# Designing a minibinder for single-stranded DNA-binding protein

Target, single-stranded DNA-binding protein: MTINTVIFSGNLGGDCTTRSTTSGKLIATFSLPVKQGYGEHEKISWVQCRMFGAKAEKLPIYLTRGTKVTVIGQFLLESWTDKDGTEKTTAVVLVNEIDFSSKQENKPQQNQPLASQSGNVTSGSFYDDEIPF

Starting binder: HVPSEEELKRILQEIQFRIEDAVLDMFDELGIDSEQEQMEIMMMFMKMFNEFKLEAWAIWDKALEEEENQ

Predicted complex (target, then binder):
Amino acid sequence: MTINTVIFSGNLGGDCTTRSTTSGKLIATFSLPVKQGYGEHEKISWVQCRMFGAKAEKLPIYLTRGTKVTVIGQFLLESWTDKDGTEKTTAVVLVNEIDFSSKQENKPQQNQPLASQSGNVTSGSFYDDEIPF
Amino acid sequence: HVPSEEELKRILQEIQFRIEDAVLDMFDELGIDSEQEQMEIMMMFMKMFNEFKLEAWAIWDKALEEEENQ
């Protein structure tokens, strides 16, 4: 097992999109501009974020253009060739964790089944207090 | 027939989605519940399919070049 972890923050470039599988599962995709530098030397690298599982079912309604998020996930490059014969690459992140760091618009809260909240019972919160930046 | 760049993009995206669908179903069928294992398996698929896409684009580029030289 090797380490492949990236952490990126940015404001969504467009609304998150979803596609439904034949079995009814969702795959969600959004683009995130990752900034480097400052002022007139700032550069932007666009990464494509993909989600599946519970995140892809619950989060896309909150992932609108301009929403600021921080993603933690695994990185890969995807390649393709444009019609000029130039090879292009796209940075892709398969999202493991996502945090919303911007203000949210007021939205109606939906009732959630309590079964989805059973995960914070054990030692994980204990170790969170000891993890450095 | 040589598809347009946009047609090939769409076809490859659809194939990728269908394989991702099958991978997600495999997690259920085999009882793979670990998020870490699911992420590793999905990454494996995505890397493998990227190599397939590179070959498909290379074939397309050659086919397009031959069409233009006629």

All structures and binding effects here are computed, and confirming them would take experiments.

## 1. Candidate F17N/D21Q

What follows from placing two amides in the binder's first helix?

The pair is computed to be unfavorable, and the starting design remains the baseline. Phe17 originally lies against the target's Arg19, Thr21 and Ile27, while Asp21 hydrogen-bonds to target Thr22. The candidate has no reliable pose, so its contacts cannot be compared.

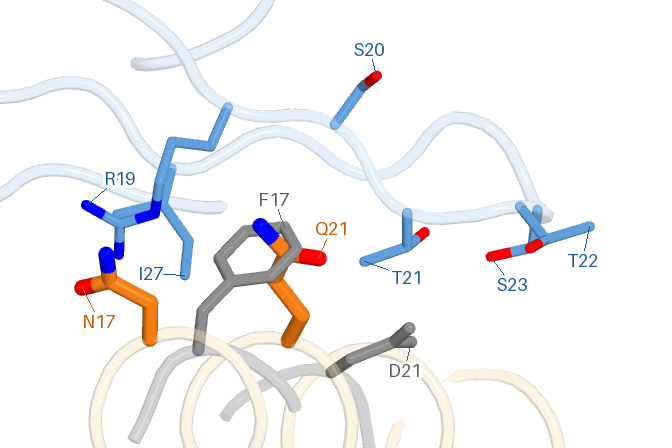
F17N/D21Q near target Arg19, Thr21, Thr22 and Ile27, with old side chains gray, new ones orange and target residues blue. Throughout, dashed lines are the polar contacts of just the one model drawn; only those that persist from model to model count as bonds in the text.

## 2. Candidate Q16R/W57N

How does the binder respond to arginine in helix 1 and asparagine in helix 2?

This combination is predicted to boost binding greatly and becomes the baseline. Asn57 keeps the tryptophan's contacts with target Trp80 and Thr81 and adds a hydrogen bond to the Thr81 backbone. Binder Glu5, Leu8 and Leu12 now engage Trp80, perhaps because the smaller residue makes room, although Asp21 loses its bonds to target Thr22. Arg16 sits near the target's like-charged Arg50, with no obvious benefit. Neither substitution is tested alone.

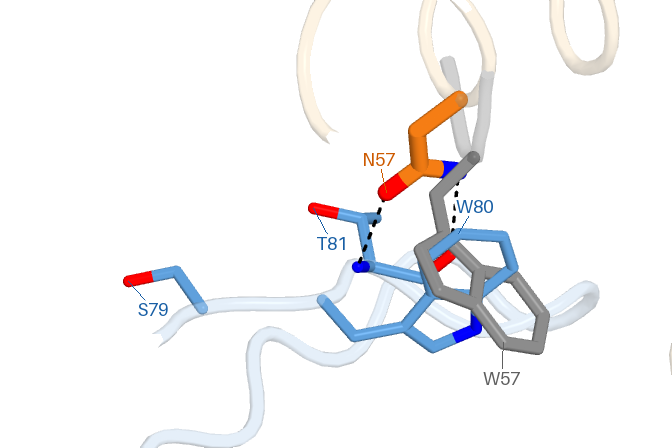
W57N beside target Ser79, Trp80 and Thr81.

## 3. Candidate L8A/L24N

What happens when two helix 1 leucines become alanine and asparagine?

The candidate is expected to be a much weaker binder. In the baseline, Leu8 rests on target Trp80, and Leu24 fits among target Lys25, Ile27 and Phe52. No dependable pose emerges, plausibly because both substitutions remove hydrophobic surface.

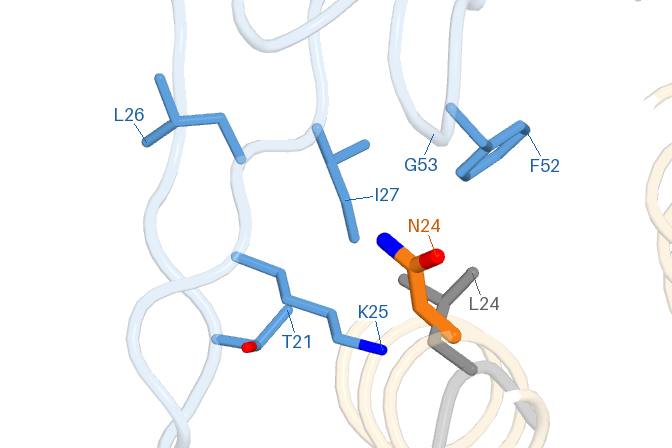
L24N among target Lys25, Ile27 and Phe52.

## 4. Candidate E5K/M42V

How does a charge reversal in helix 1 combine with a shorter side chain in helix 2?

The calculation strongly disfavors it. Glu5 hydrogen-bonds to target Trp80 and the Lys83 backbone, whereas Lys5 only grazes Thr81, and binder Leu8 and Leu12 leave Trp80. Val42 retains the methionine's contacts with target Phe52 and Leu94, so the disruption around Trp80 seems the likelier cause.

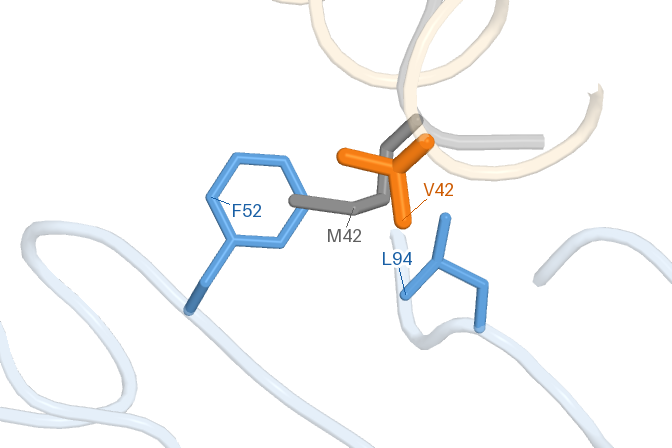
M42V against target Phe52 and Leu94.

## 5. Candidate D21T/K53Q

What is the effect of neutralizing one charge on each helix?

These substitutions are expected to reduce affinity. Thr21 loses the aspartate's salt bridge to target Arg19, and Gln53 gives up the lysine's bridge to target Glu78, scarcely reaching Trp80. Binder Glu14 and Arg16 pick up those charged partners, apparently without compensating.

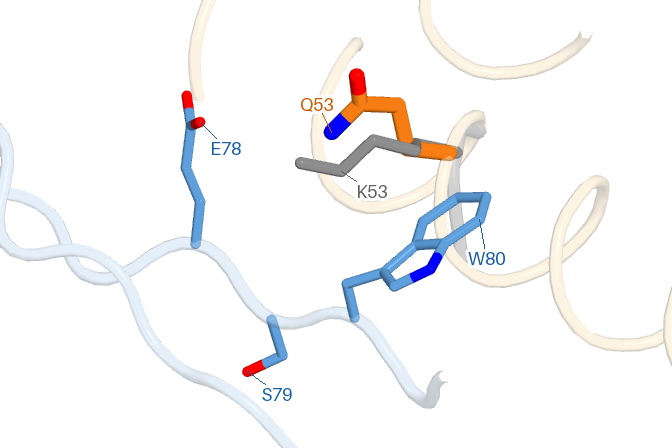
K53Q near target Glu78 and Trp80.

## 6. Candidate F17D/Q38L

How do aspartate in helix 1 and leucine in helix 2 fare?

Together they are predicted to diminish binding. Asp17 adds a salt bridge to target Arg19, and Leu38 touches target Phe52 as the glutamine does. Elsewhere, salt bridges shift, and binder Asp25 loses target Lys25. An added charge pair does not guarantee a better overall prediction.

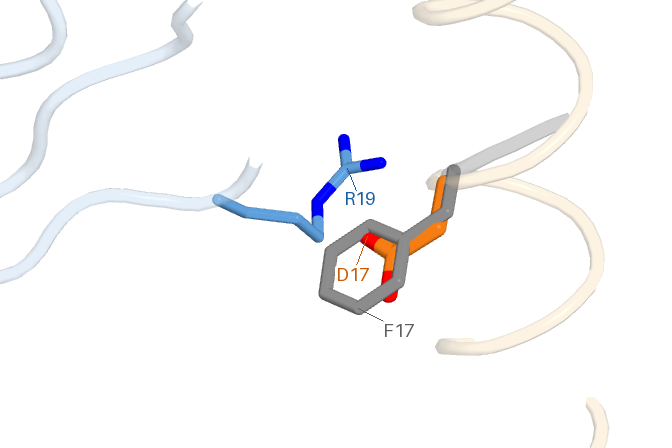
F17D beside target Arg19.

## 7. Candidate L54N/N57Y

What comes of putting asparagine and tyrosine a turn apart in helix 2?

The result is computed to be highly unfavorable. Asn54 replaces leucine's packing against target Ser79 with a backbone hydrogen bond. Tyr57 touches target Trp80 but loses the bond to Thr81, and binder Glu5 loses its hold on Trp80, Asp82 and Lys83. The larger ring may crowd this region.

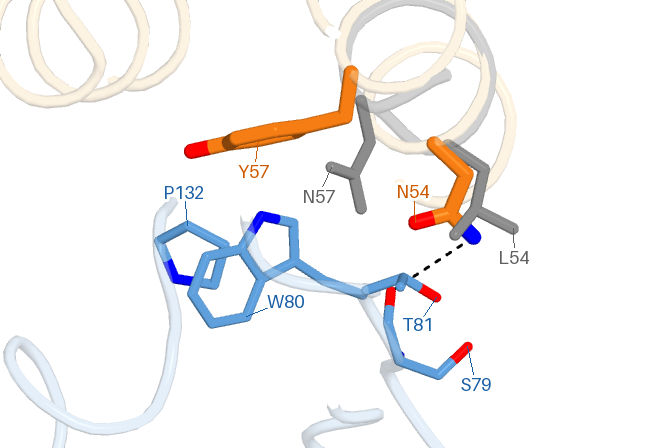
L54N/N57Y near target Ser79, Trp80 and Thr81.

## 8. Candidate F17K/N57F

What if helix 1 trades a phenylalanine for lysine while helix 2 gains one?

Affinity is expected to be sharply reduced. Lys17 still lies against target Arg19, now placing like charges together. Phe57 cannot make the asparagine's hydrogen bond and merely brushes target Thr81, while binder Glu5, Leu8 and Leu12 lose their Trp80 interactions. An aromatic residue at 57 again coincides with poorer contact there.

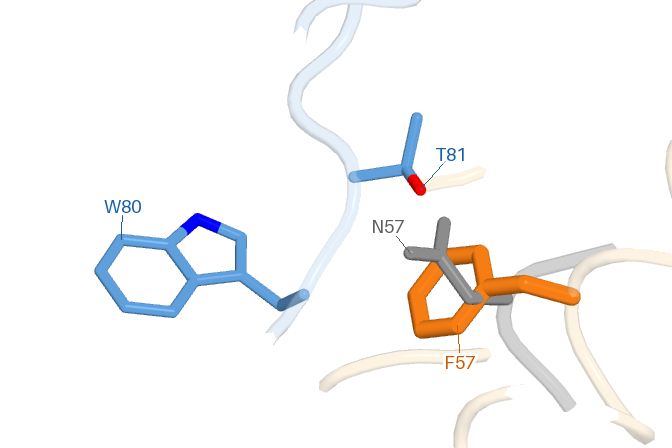
N57F near target Trp80 and Thr81.

## 9. Candidate E5L/R16P

How does helix 1 respond to leucine and proline?

Binding is predicted to diminish greatly, and the pose becomes uncertain. Leucine cannot reproduce Glu5's hydrogen bonds to target Trp80 and Lys83. Proline removes the positive charge near target Arg50, but it probably also distorts the helix.

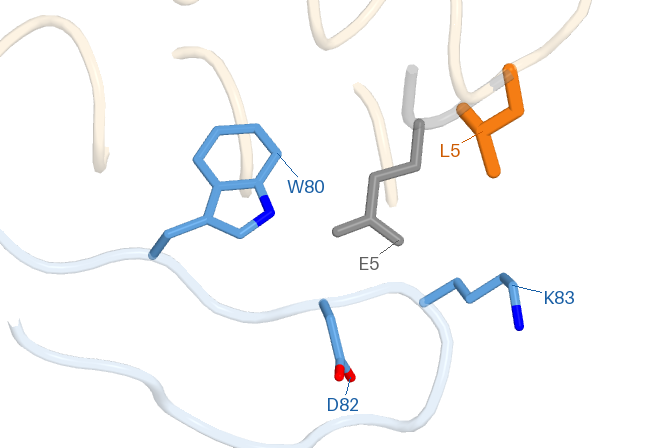
E5L near target Trp80, Asp82 and Lys83, with the candidate overlaid on the baseline pose.

## 10. Candidate E35V/K53I

What happens when two charged helix 2 residues become hydrophobic?

The calculation disfavors the exchange. Val35 forfeits the glutamate's salt bridge to target Lys55, and Ile53 forfeits the lysine's to target Glu78. The isoleucine keeps contact with target Trp80 and reaches Phe133, which seems insufficient to replace the charge pairing.

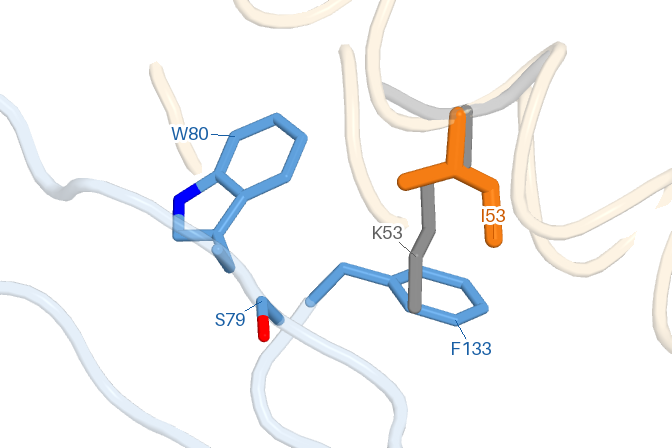
K53I near target Trp80 and Phe133, with the old binder overlaid on the new pose.

## 11. Candidate E35Q/Q38W

How do glutamine and tryptophan perform near the start of helix 2?

This candidate is expected to be a far weaker binder, and it cannot be placed with confidence. Gln35 lacks the charge that pairs Glu35 with target Lys55. Tryptophan may also fit poorly where Gln38 meets target Phe52.

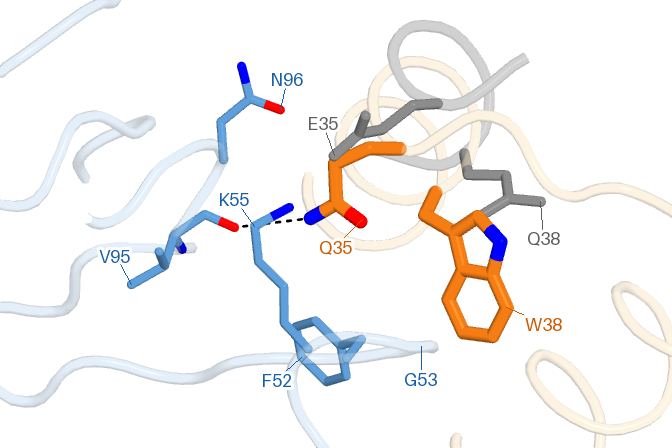
E35Q/Q38W near target Phe52, Lys55 and Asn96.

## 12. Candidate K9V/F49Y

What do valine in helix 1 and an added hydroxyl in helix 2 do?

They are expected to enhance affinity, and both enter the baseline. Lys9 lies against target Trp80, and Phe49 has no consistent partner; their replacements both meet Phe133, the target's last residue. Binder Lys53 also gains a hydrogen bond to its backbone. The helices appear to cradle this aromatic tail, though the credit cannot be divided between the substitutions.

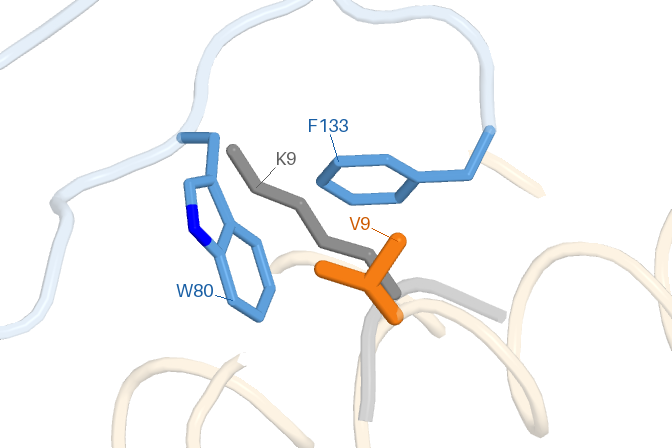
K9V near target Trp80 and Phe133.

## 13. Candidate Q38Y/N50K

How does helix 2 respond to tyrosine and lysine in place of two amides?

The pair is strongly disfavored by the calculation. Gln38 normally contacts target Phe52, and Asn50 target Glu78. Lysine might seem a natural partner for that glutamate, but no trustworthy pose is available to show a pairing or explain the result.

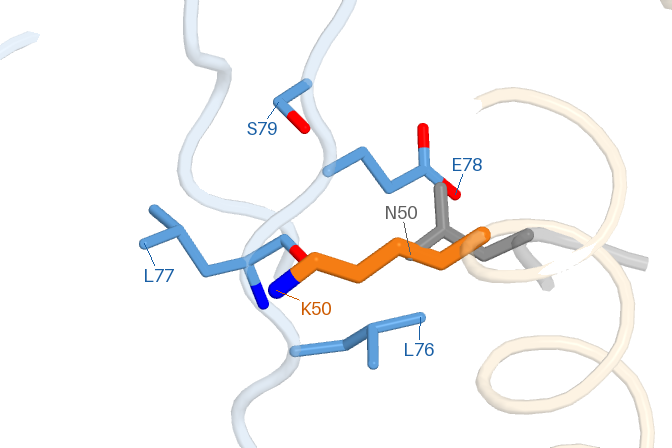
N50K near target Leu76, Glu78 and Ser79, with the candidate overlaid on the baseline pose.

## 14. Candidate D28P/M43Q

What follows from proline late in helix 1 and glutamine in helix 2?

A large reduction in affinity is expected. Pro28 loses the aspartate's salt bridge to target Lys25 and may strain the helix. Gln43 preserves the methionine's contacts with target Gln74 and Leu94, but brings a polar group against the leucine.

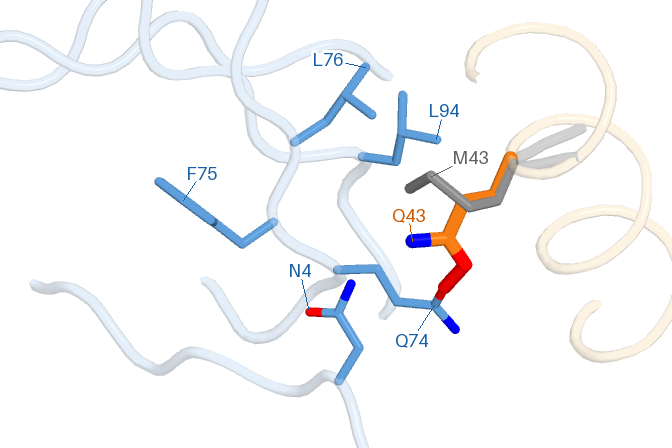
M43Q near target Gln74, Leu76 and Leu94.

## 15. Candidate F27H/K53Q

How does histidine in helix 1 combine with glutamine in helix 2?

The combination is computed to be very unfavorable and yields no reliable pose. Histidine is more polar than Phe27, which rests against target Phe52. Glutamine removes the charge from Lys53, which pairs with target Glu78 and also engages Trp80 and Phe133. Either change could matter.

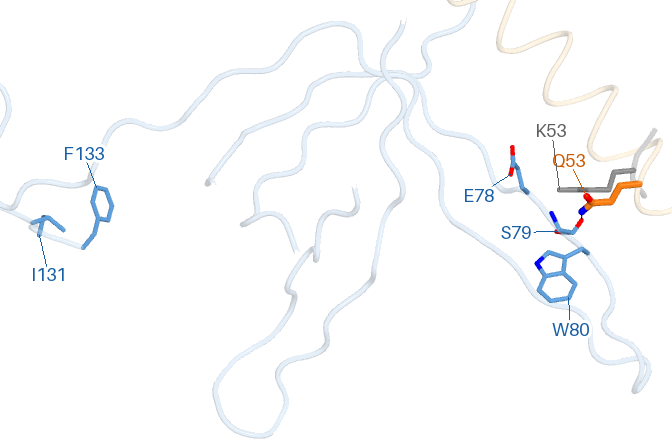
K53Q near target Glu78, Trp80 and Phe133.

## 16. Candidate E40R/D61L

What is the effect of replacing two acidic residues in helix 2?

This candidate is expected to be a stronger binder and becomes the baseline. Leu61 settles against target Thr81, which the aspartate only skims. Arg40, like the glutamate, hardly reaches target Gln74, and binder Glu5 loses a salt bridge to target Lys83. The new packing may help, as may the less negative charge near the target's acidic tail.

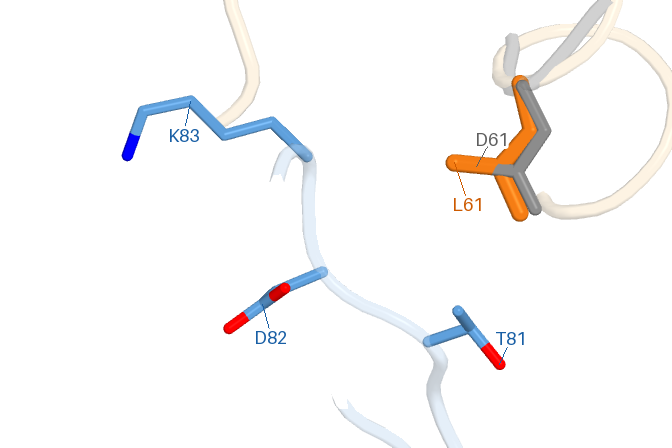
D61L near target Thr81, Asp82 and Lys83.

## 17. Candidate F17Y/A22M

What happens when two helix 1 side chains are enlarged?

The calculation is essentially neutral, so the baseline stays. Tyr17 lies against target Arg19 just as phenylalanine does, and neither alanine nor methionine at binder position 22 makes lasting contact.

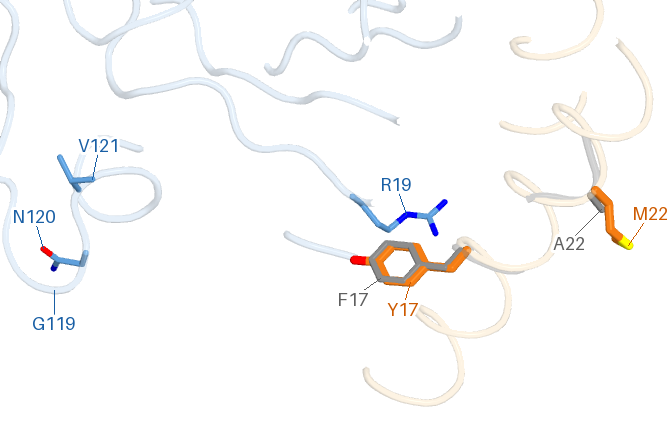
F17Y/A22M with target Arg19, Gly119, Asn120 and Val121.

## 18. Candidate F17Y/K53A

How does the same tyrosine fare alongside alanine in helix 2?

This pairing is predicted to diminish binding. Tyr17 keeps its contact with target Arg19 and appears tolerated in the previous candidate, which points to K53A. Alanine loses the salt bridge to target Glu78 and the hydrogen bond to Phe133, and binder Val9 and Leu12 also lose Phe133.

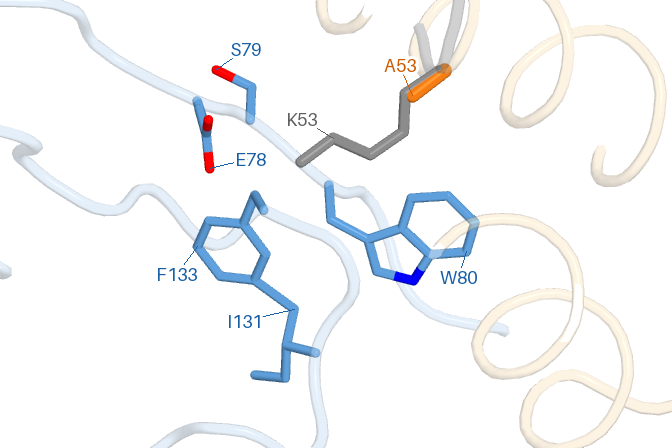
K53A near target Glu78, Trp80 and Phe133.

## 19. Candidate V9N/N57D

What do asparagine in helix 1 and aspartate in helix 2 bring?

They are expected to reduce affinity substantially. Asn9 loses the valine's contact with target Phe133. Asp57 keeps the hydrogen bond to the target's Thr81 backbone but leaves Trp80, as does binder Leu8. That bond alone is evidently not enough to preserve the arrangement.

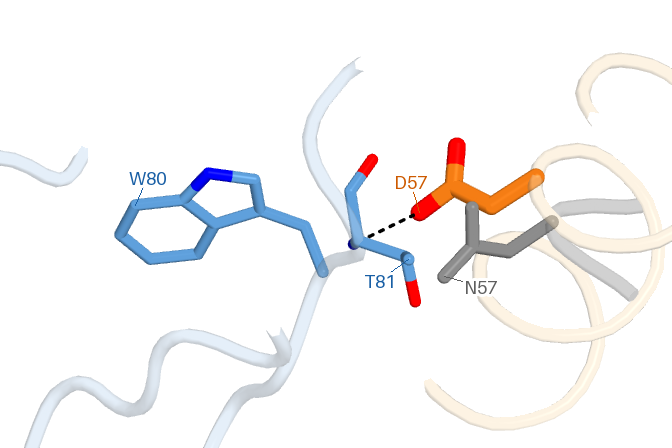
N57D beside target Trp80 and Thr81.

## The final design

The best design is candidate 16, which carries K9V/Q16R/E40R/F49Y/W57N/D61L. It has a confidently modelled interface and is expected to be a much stronger binder than the start.

Final binder: HVPSEEELVRILQEIRFRIEDAVLDMFDELGIDSEQEQMRIMMMFMKMYNEFKLEANAIWLKALEEEENQ

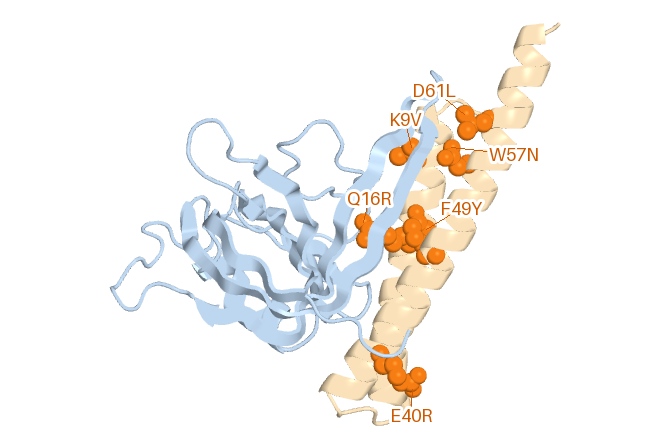
The final complex, with the target pale blue, the binder pale orange and side chains that differ from the start as orange spheres.

## What this target wants

The predictions favor hydrophobic contact with the target's aromatic residues. Binder Leu8 and Leu12 cover Trp80, while Val9, Leu12 and Tyr49 surround Phe133. Binder Leu24, Phe27, Met39, Met42, Met43 and Met46 spread across target Phe52, Leu76 and Leu94, and Leu61 rests on target Thr81.

They also favor specific polar partners: binder Glu5 for target Trp80 and Lys83, a small neutral amide at 57 for the Thr81 backbone, and Lys53 for Glu78 and Phe133. Acidic residues at binder positions 21, 28 and 35 match target Arg19, Lys25 and Lys55, respectively. Either phenylalanine or tyrosine at 17 suits target Arg19.

The calculations argue against helix prolines, aromatic residues at 38 or 57, removing Lys53's charge, and making the hydrophobic contacts polar. Because substitutions are tested in pairs, these preferences remain inferences, firmest where several candidates agree.